Q: Which surface of the target, a MoaD/ThiS family protein from Euryarchaeota, does this antibody Fv cover?

Target: MLSQFFHLSEEDKIKIKVKLSAYYREIVGKKELNMELKEKITVNELMKMLVAEYPKLSEFTDYTMILLNHVYSDGTELIEDGDEIALFPPLDGG

Starting Fv: VH: QVQLVQSGAEVKKPGSSVKVSCKASGYTSTYVFINWVRQAPGQGLEWMGEILPGEDMDYYNEKFKAKATITADKSTSTAYMELSSLRSEDTAVYYCARSSPLDPSDGVYWGQGTTVTVSS VL: DIQMTQSPSSLSASVGDRVTITCRASQDVKNRVNWYQQKPGKAPKLLIYYANNLQSGVPSRFSGSGSGTDFTFTISSLQPEDIATYFCQQQRYTPYTFGGGTKVEIK

Co-folded model of the target and the binder:
Amino acid sequence: MLSQFFHLSEEDKIKIKVKLSAYYREIVGKKELNMELKEKITVNELMKMLVAEYPKLSEFTDYTMILLNHVYSDGTELIEDGDEIALFPPLDGG
Amino acid sequence: QVQLVQSGAEVKKPGSSVKVSCKASGYTSTYVFINWVRQAPGQGLEWMGEILPGEDMDYYNEKFKAKATITADKSTSTAYMELSSLRSEDTAVYYCARSSPLDPSDGVYWGQGTTVTVSS
Amino acid sequence: DIQMTQSPSSLSASVGDRVTITCRASQDVKNRVNWYQQKPGKAPKLLIYYANNLQSGVPSRFSGSGSGTDFTFTISSLQPEDIATYFCQQQRYTPYTFGGGTKVEIK
């Protein structure tokens, strides 16, 4: 491989924002995370990565409301470059 | 029969501020975005930002981030947008609009608009 | 920011004519495009969501198609009450952006 450049890495980079509310902020210590992914993964796989980094999140994963680009996600969607994810506790019903 | 009712028209002097309200009524989902959109006289529509009430989550168009502050009070089903340091080019109709992140078929409901006129 | 280039800016057609309006996004927005009708002095009204879904209560003469970057809005048989300005909007990535609008008039 020539030293001068390998352009495949730009198309492989996936940059996302994860916004956090309520106790997710307290566990992570931030209102949002800017993350760079090596490959496309599902929303469920992202949640596993977050739990690996912040183990206390595992107490809440079954109760987490997830939005992908401001629309509800069941976790099966592939994450693409520029996507925004939001994590919330469940609805209170009003 | 979701309805969004906005506060009334305002006439303001340059340098002042204004706070527009947007109250939801009728049966609604508790999980909605309230969007703010402006329309200057004779011009198109510009999205200013949105808020998910009760979650302290807001999203701004960077163009308006220094001009507008979007807030909400979930207990009263009311969203607010405050415009600061008003200038004549802030003269526009300001709309709120409600959308559901849970079900796109619920539609998008718009308030009637609030005319803000900035004149000396 | 994603630019939505809408064309034409205005058109004039007869009652019963088929009317076609297009929007082109500067980036892939998948199917996250809405179409709105706005009459003078009124708030916009949603007609089509997610590129091709007719909103409840909207007449079936309105339709939309497309995905990715190229989107089309059609009125199959223009009626007098369809005099309005029509806007596309993408909602894939913030800031959500609108097309410049198409003013539709009756000859």

A: It covers a largely hydrophobic face of strands and the neighbouring loops. The heavy chain (HC) lies over target Met65, Leu67 and Phe88, the light chain (LC) meets acidic Glu80, Asp83 and Glu84, and both reach His70. Binder residues always carry HC or LC, the others are the target's, and numbering is sequential along each chain. All structures and outcomes are computed predictions, untested by experiment. The best design so far serves as the template.

Q: What does HC Phe33Val + HC Asp56Ala do?

A: The mutant underperforms badly in silico. HC Phe33 lay against Leu67 and His70, and HC Asp56 had a backbone hydrogen bond with Arg25. No reliable complex is predicted, so the new contacts are unknown.

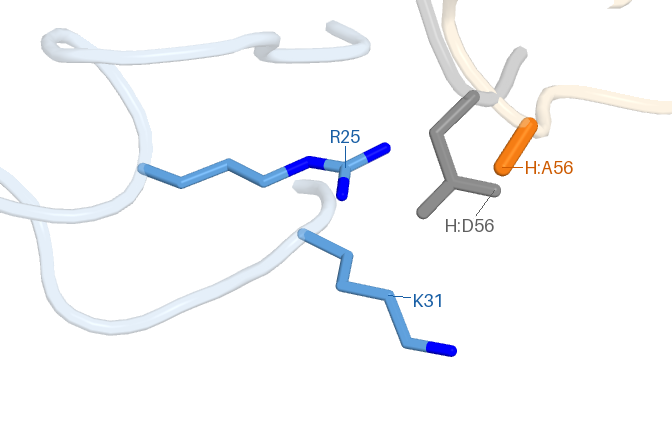
HC Asp56Ala near Arg25 and Lys31, with the old side chain gray, the new one orange and target residues blue. Throughout, dashed lines are the polar contacts of just the one model drawn; a bond that most other predictions lack is treated as absent in the text.

Q: And HC Glu55Val + HC Tyr59His + LC Tyr96Val?

A: The modelled interaction gets weaker. HC Val55 touches Leu91 but gives up Ser21, Arg25 and Phe88, while HC His59 loses Glu84. LC Val96 leaves His70, which now bonds to LC Thr94, apparently too little compensation.

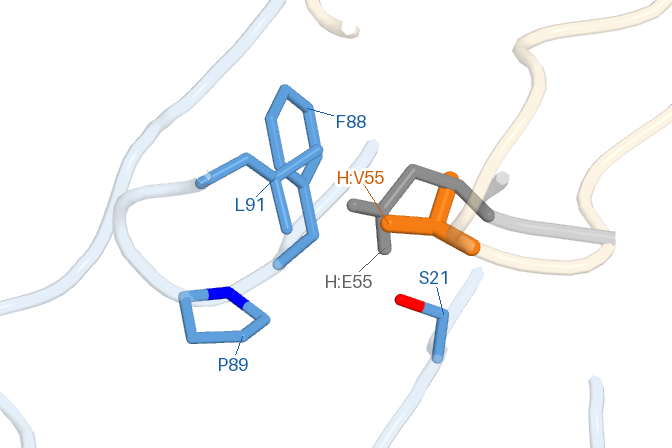
HC Glu55Val near Ser21, Phe88 and Leu91.

Q: How about HC Met57Ser + HC Asp58Gln?

A: It underperforms heavily in silico, with no dependable placement. HC Met57 spanned Lys19, Leu20, Ser21, Ala86 and Phe88, a patch that small, polar serine probably covers poorly. The backbone bond between HC Asp58 and Lys19 may also suffer.

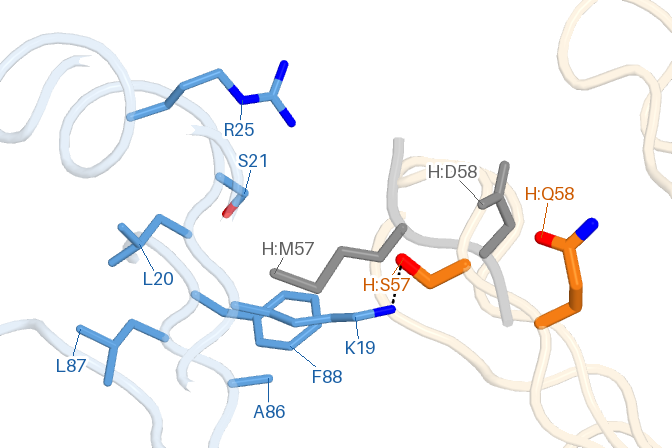
HC Met57Ser + HC Asp58Gln near Lys19, Ser21 and Phe88.

Q: What follows from HC Phe33Ile + LC Tyr93Gln?

A: The modelled interaction gets much weaker, and its geometry is uncertain. Isoleucine is hydrophobic but may not substitute for a flat ring against Leu67 and His70. The LC Tyr93 ring beside Gly82 also goes, so the cause stays open.

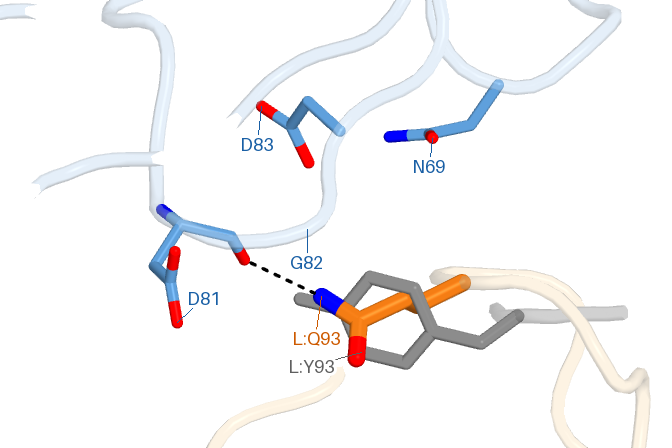
LC Tyr93Gln near Asn69, Gly82 and Asp83.

Q: And HC Thr30Leu + HC Pro101Tyr?

A: This mutant outperforms the start in silico and becomes the template. HC Leu30 reaches Leu91 as well as Gly93. HC Tyr101 keeps Leu67 and the backbone bond to Tyr72 while adding Met65 and Phe88. Either replacement could help by burying hydrophobic surface.

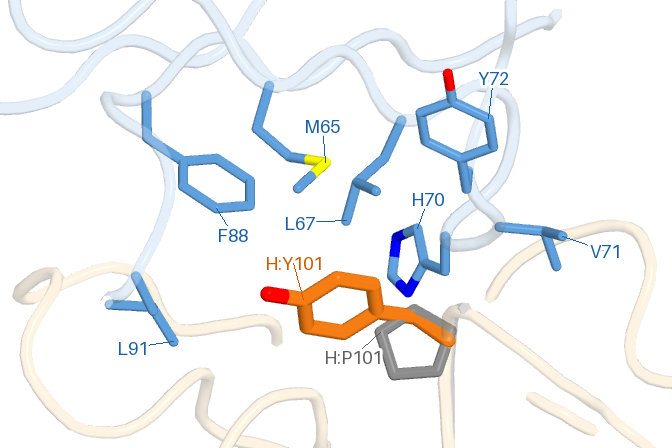
HC Pro101Tyr near Met65, Leu67, Tyr72 and Phe88.

Q: What about HC Phe33Trp + LC Tyr96Pro?

A: It falls far below the template in silico, and no trustworthy arrangement emerges. Both original rings touched His70. Tryptophan may be too bulky there, and proline cannot supply tyrosine's hydrogen bond.

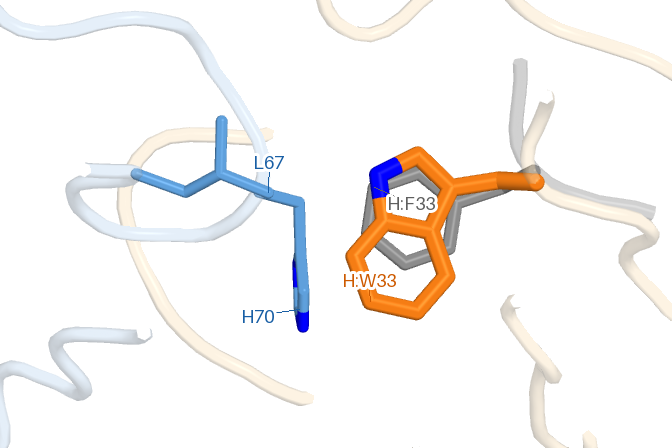
HC Phe33Trp near Leu67 and His70.

Q: How does HC Leu30Thr + HC Tyr101Ala fare?

A: The modelled interaction weakens. HC Thr30 keeps Leu91 but loses Gly93. HC Ala101 retains Leu67 and the Tyr72 backbone bond without reaching Met65 or Phe88, so reduced hydrophobic coverage is a plausible cause.

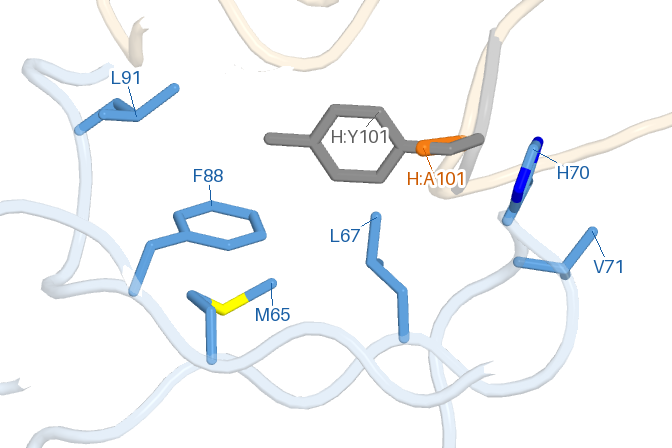
HC Tyr101Ala near Met65, Leu67 and Phe88.

Q: And HC Tyr101Ala + LC Arg92Lys + LC Tyr93Gly?

A: This mutant underperforms by a wide margin in silico. Alanine again gives up Met65 and Phe88. LC Lys92 keeps the salt bridge to Asp83 but not Glu80, and LC Gly93 loses Asn69, Gly82 and Asp83. Losses on both chains probably add up.

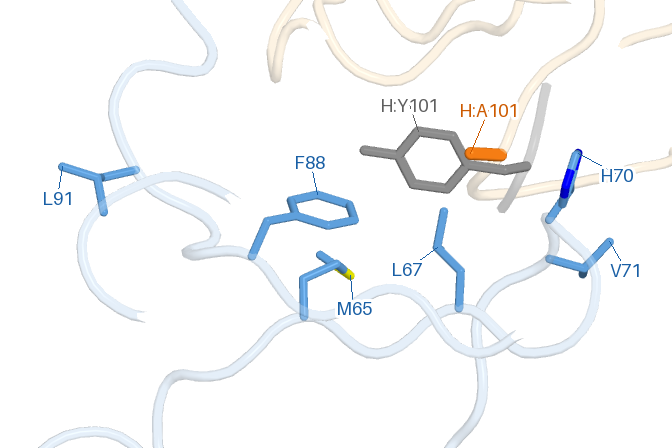
HC Tyr101Ala beside Met65, Leu67 and Phe88.

Q: What happens with HC Glu50Trp + HC Tyr101Pro?

A: The modelled interaction is weaker. HC Trp50 trades a hydrogen bond to His70 for packing against it and Leu67, and the binder shifts, perhaps to fit the bulk. HC Pro101 touches Tyr72 without the backbone bond, HC Phe33 leaves His70, and HC Asp56 loses its salt bridges to Arg25 and Lys31.

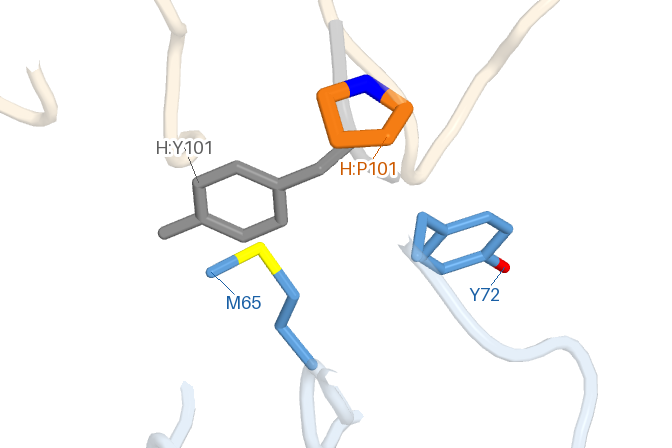
HC Tyr101Pro near Met65 and Tyr72, with the old binder overlaid on the new pose.

Q: And HC Glu50Ser + HC Tyr59His + LC Arg32Tyr?

A: In silico, it underperforms severely. HC Ser50 still bonds to His70, and HC His59 adds a bond to Glu84. However, LC Tyr32 loses arginine's bond to the Asn69 backbone, and HC Tyr31 and HC Tyr101 leave Met65, which may matter more.

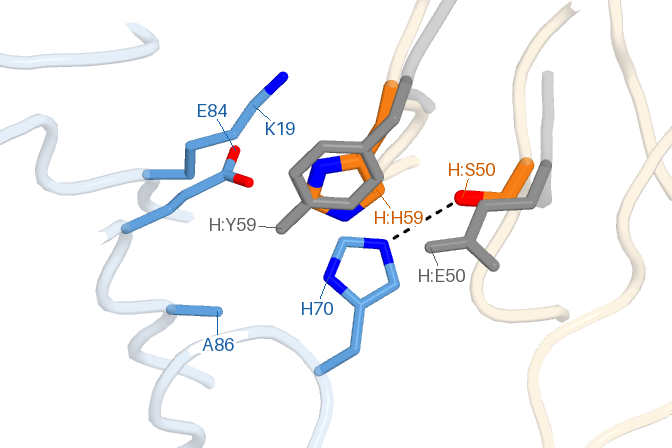
HC Tyr59His + HC Glu50Ser near Lys19, His70 and Glu84.

Q: What of HC Tyr101Arg + LC Tyr96Val?

A: The modelled interaction becomes far weaker, with no credible docking. Arginine brings charge to where tyrosine covered Met65, Leu67 and Phe88, a likely mismatch, while valine removes a ring from beside His70.

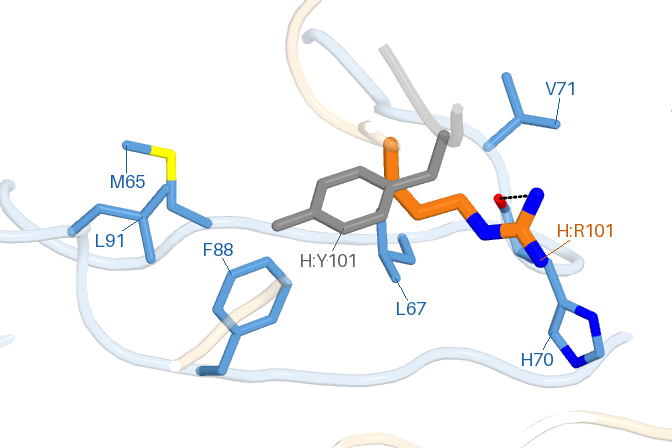
HC Tyr101Arg near Met65, Leu67 and Phe88.

Q: How about LC Gln91Asn + LC Tyr96Phe?

A: The modelled interaction gets stronger, making this the template. LC position 91 only grazes Asn69 either way. LC Phe96 rests on His70 without tyrosine's hydrogen bond, suggesting the hydroxyl is dispensable. LC Thr94 gains packing against His70 and Glu84, plus a backbone bond with the latter.

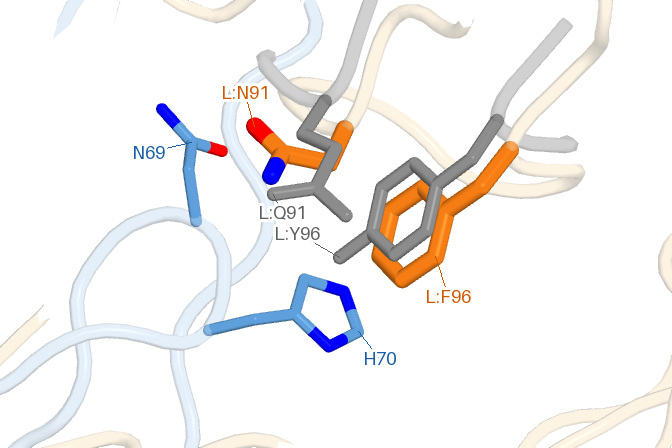
LC Tyr96Phe + LC Gln91Asn near Asn69 and His70.

Q: And HC Glu55Ala + HC Met57Ile + HC Tyr101Pro?

A: It outperforms the template in silico and takes its place. HC Ala55 keeps Phe88 and holds Ser21 through a backbone bond. HC Ile57 covers just Lys19 and Ser21, and HC Pro101 keeps Leu67 and the Tyr72 bond but loses Phe88. Meanwhile HC Tyr31 gains Phe88 and a bond to the Leu91 backbone, and HC Leu30 gains Asp92. The replacements themselves touch less, so the benefit may come from neighbours settling in.

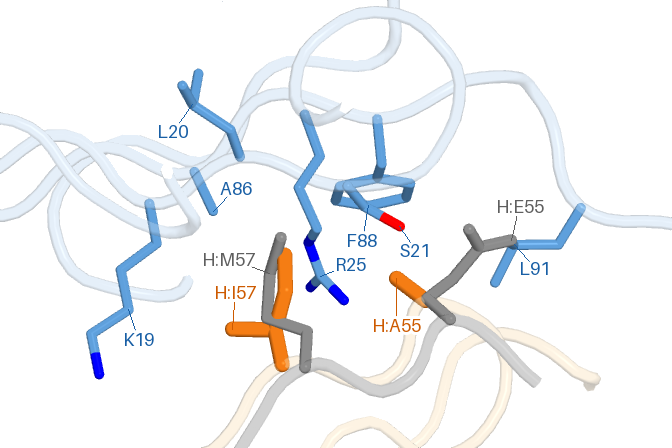
HC Met57Ile + HC Glu55Ala near Lys19, Ser21 and Phe88.

Q: What does HC Ala55Val + LC Tyr50Arg do?

A: The modelled interaction is about unchanged, so the template stays. HC Val55 keeps alanine's contacts and adds Leu91, without evident net benefit. LC position 50 remains at the fringe, scarcely reaching Val71.

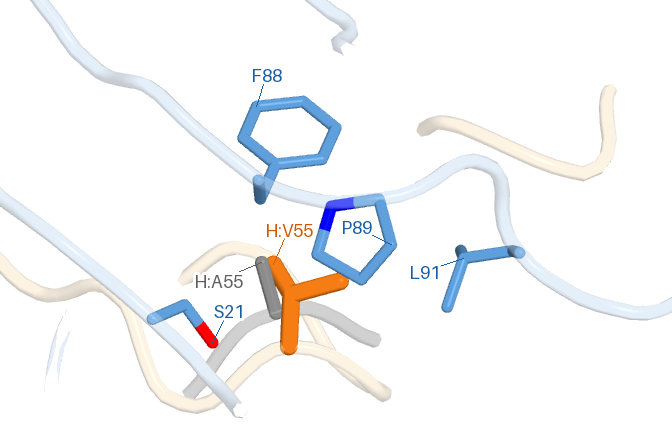
HC Ala55Val near Ser21, Phe88 and Leu91.

Q: And HC Leu52Tyr + HC Ile57Asp?

A: The mutant greatly underperforms in silico. HC Tyr52 adds Met65, and HC Asp57 leaves Lys19 for Phe88 and a salt bridge with Arg25. But HC Tyr31 loses Phe88, HC Leu30 loses Asp92, and HC Ala55 loses its Ser21 bond. Extra bulk or charge beside Phe88 may unsettle these neighbours.

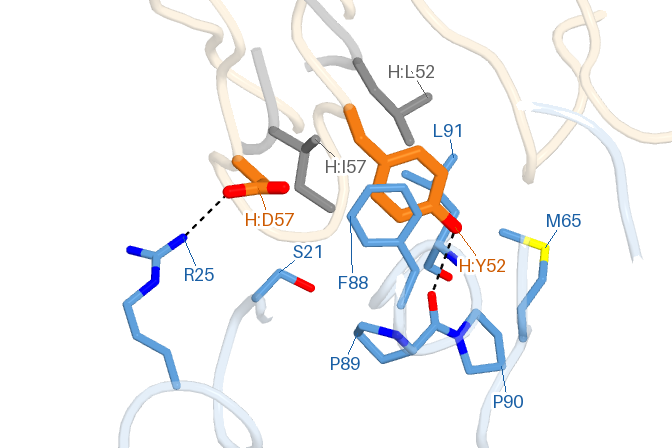
HC Ile57Asp + HC Leu52Tyr near Ser21, Arg25, Met65 and Phe88.

Q: How does LC Arg92His + LC Thr94Tyr compare?

A: It roughly ties in silico and is not carried forward. LC His92 keeps Asn69 but loses the Glu80 salt bridge, and LC Tyr94 touches Glu84 without hydrogen bonding. New contacts from HC Tyr59 to Glu84 and HC Ser99 to His70 may compensate.

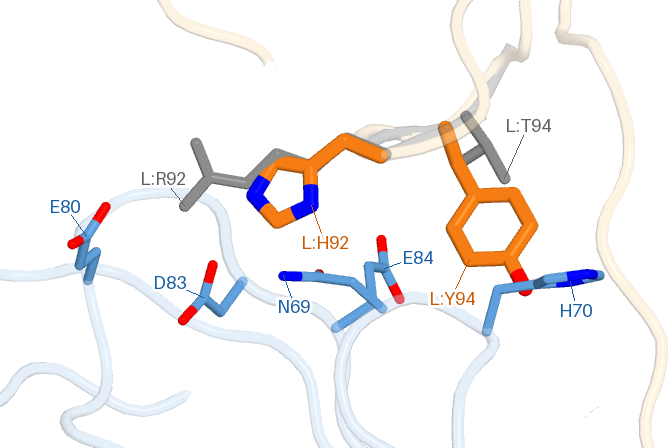
LC Arg92His + LC Thr94Tyr near Asn69, Glu80 and Glu84.

Q: What about HC Leu30Ile + LC Tyr93Arg + LC Phe96Pro?

A: The modelled interaction holds about level, leaving the template in place. HC Ile30 matches leucine's contacts. LC Arg93 forms a salt bridge with Asp83 and bonds to Asn69 and the Asp81 backbone. That may offset the ring lost from His70, as may LC Thr94, which bonds to His70 while loosening from Glu84.

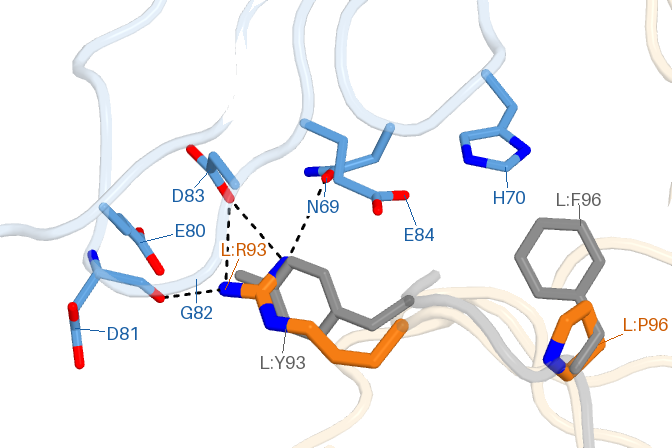
LC Tyr93Arg + LC Phe96Pro near Asn69, His70, Asp81 and Asp83.

Q: Which design comes out best?

A: The one carrying HC Thr30Leu + HC Glu55Ala + HC Met57Ile + LC Gln91Asn + LC Tyr96Phe, with HC Pro101 restored. It far outperforms the start in silico, with a confidently predicted interface.

Final Fv: VH: QVQLVQSGAEVKKPGSSVKVSCKASGYTSLYVFINWVRQAPGQGLEWMGEILPGADIDYYNEKFKAKATITADKSTSTAYMELSSLRSEDTAVYYCARSSPLDPSDGVYWGQGTTVTVSS VL: DIQMTQSPSSLSASVGDRVTITCRASQDVKNRVNWYQQKPGKAPKLLIYYANNLQSGVPSRFSGSGSGTDFTFTISSLQPEDIATYFCQQNRYTPFTFGGGTKVEIK

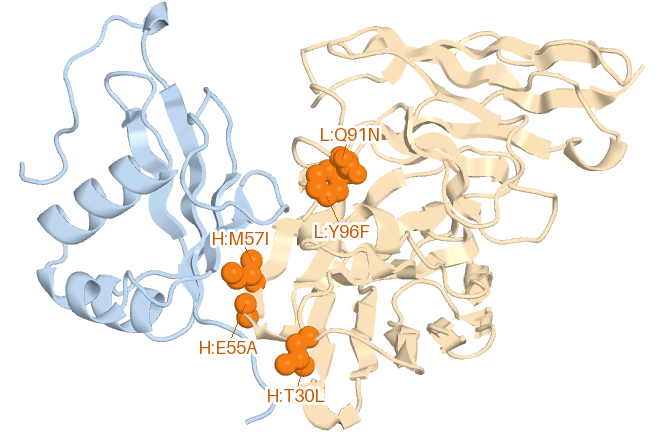
The final complex, with the target pale blue, the binder pale orange and side chains differing from the start as orange spheres.

Q: So what does this target want from a binder?

A: The predictions favor hydrophobic cover over Met65, Leu67, Phe88 and Leu91, though combined replacements make individual preferences inferences. That means leucine or isoleucine at HC 30, alongside HC Tyr31, HC Phe33 and HC Leu52, and proline or tyrosine at HC 101 with its backbone bonded to Tyr72. Near Ser21, they favor alanine or valine at HC 55 and isoleucine or methionine at HC 57.

Around His70 and the acidic patch, they favor hydrogen bonds from HC Glu50 and LC Arg32, tyrosine or arginine at LC 93, and phenylalanine at LC 96, although that ring can go when other contacts appear. They argue against replacing HC Phe33, enlarging HC 50 or HC 52, and putting small polar residues at HC 57 or alanine or arginine at HC 101.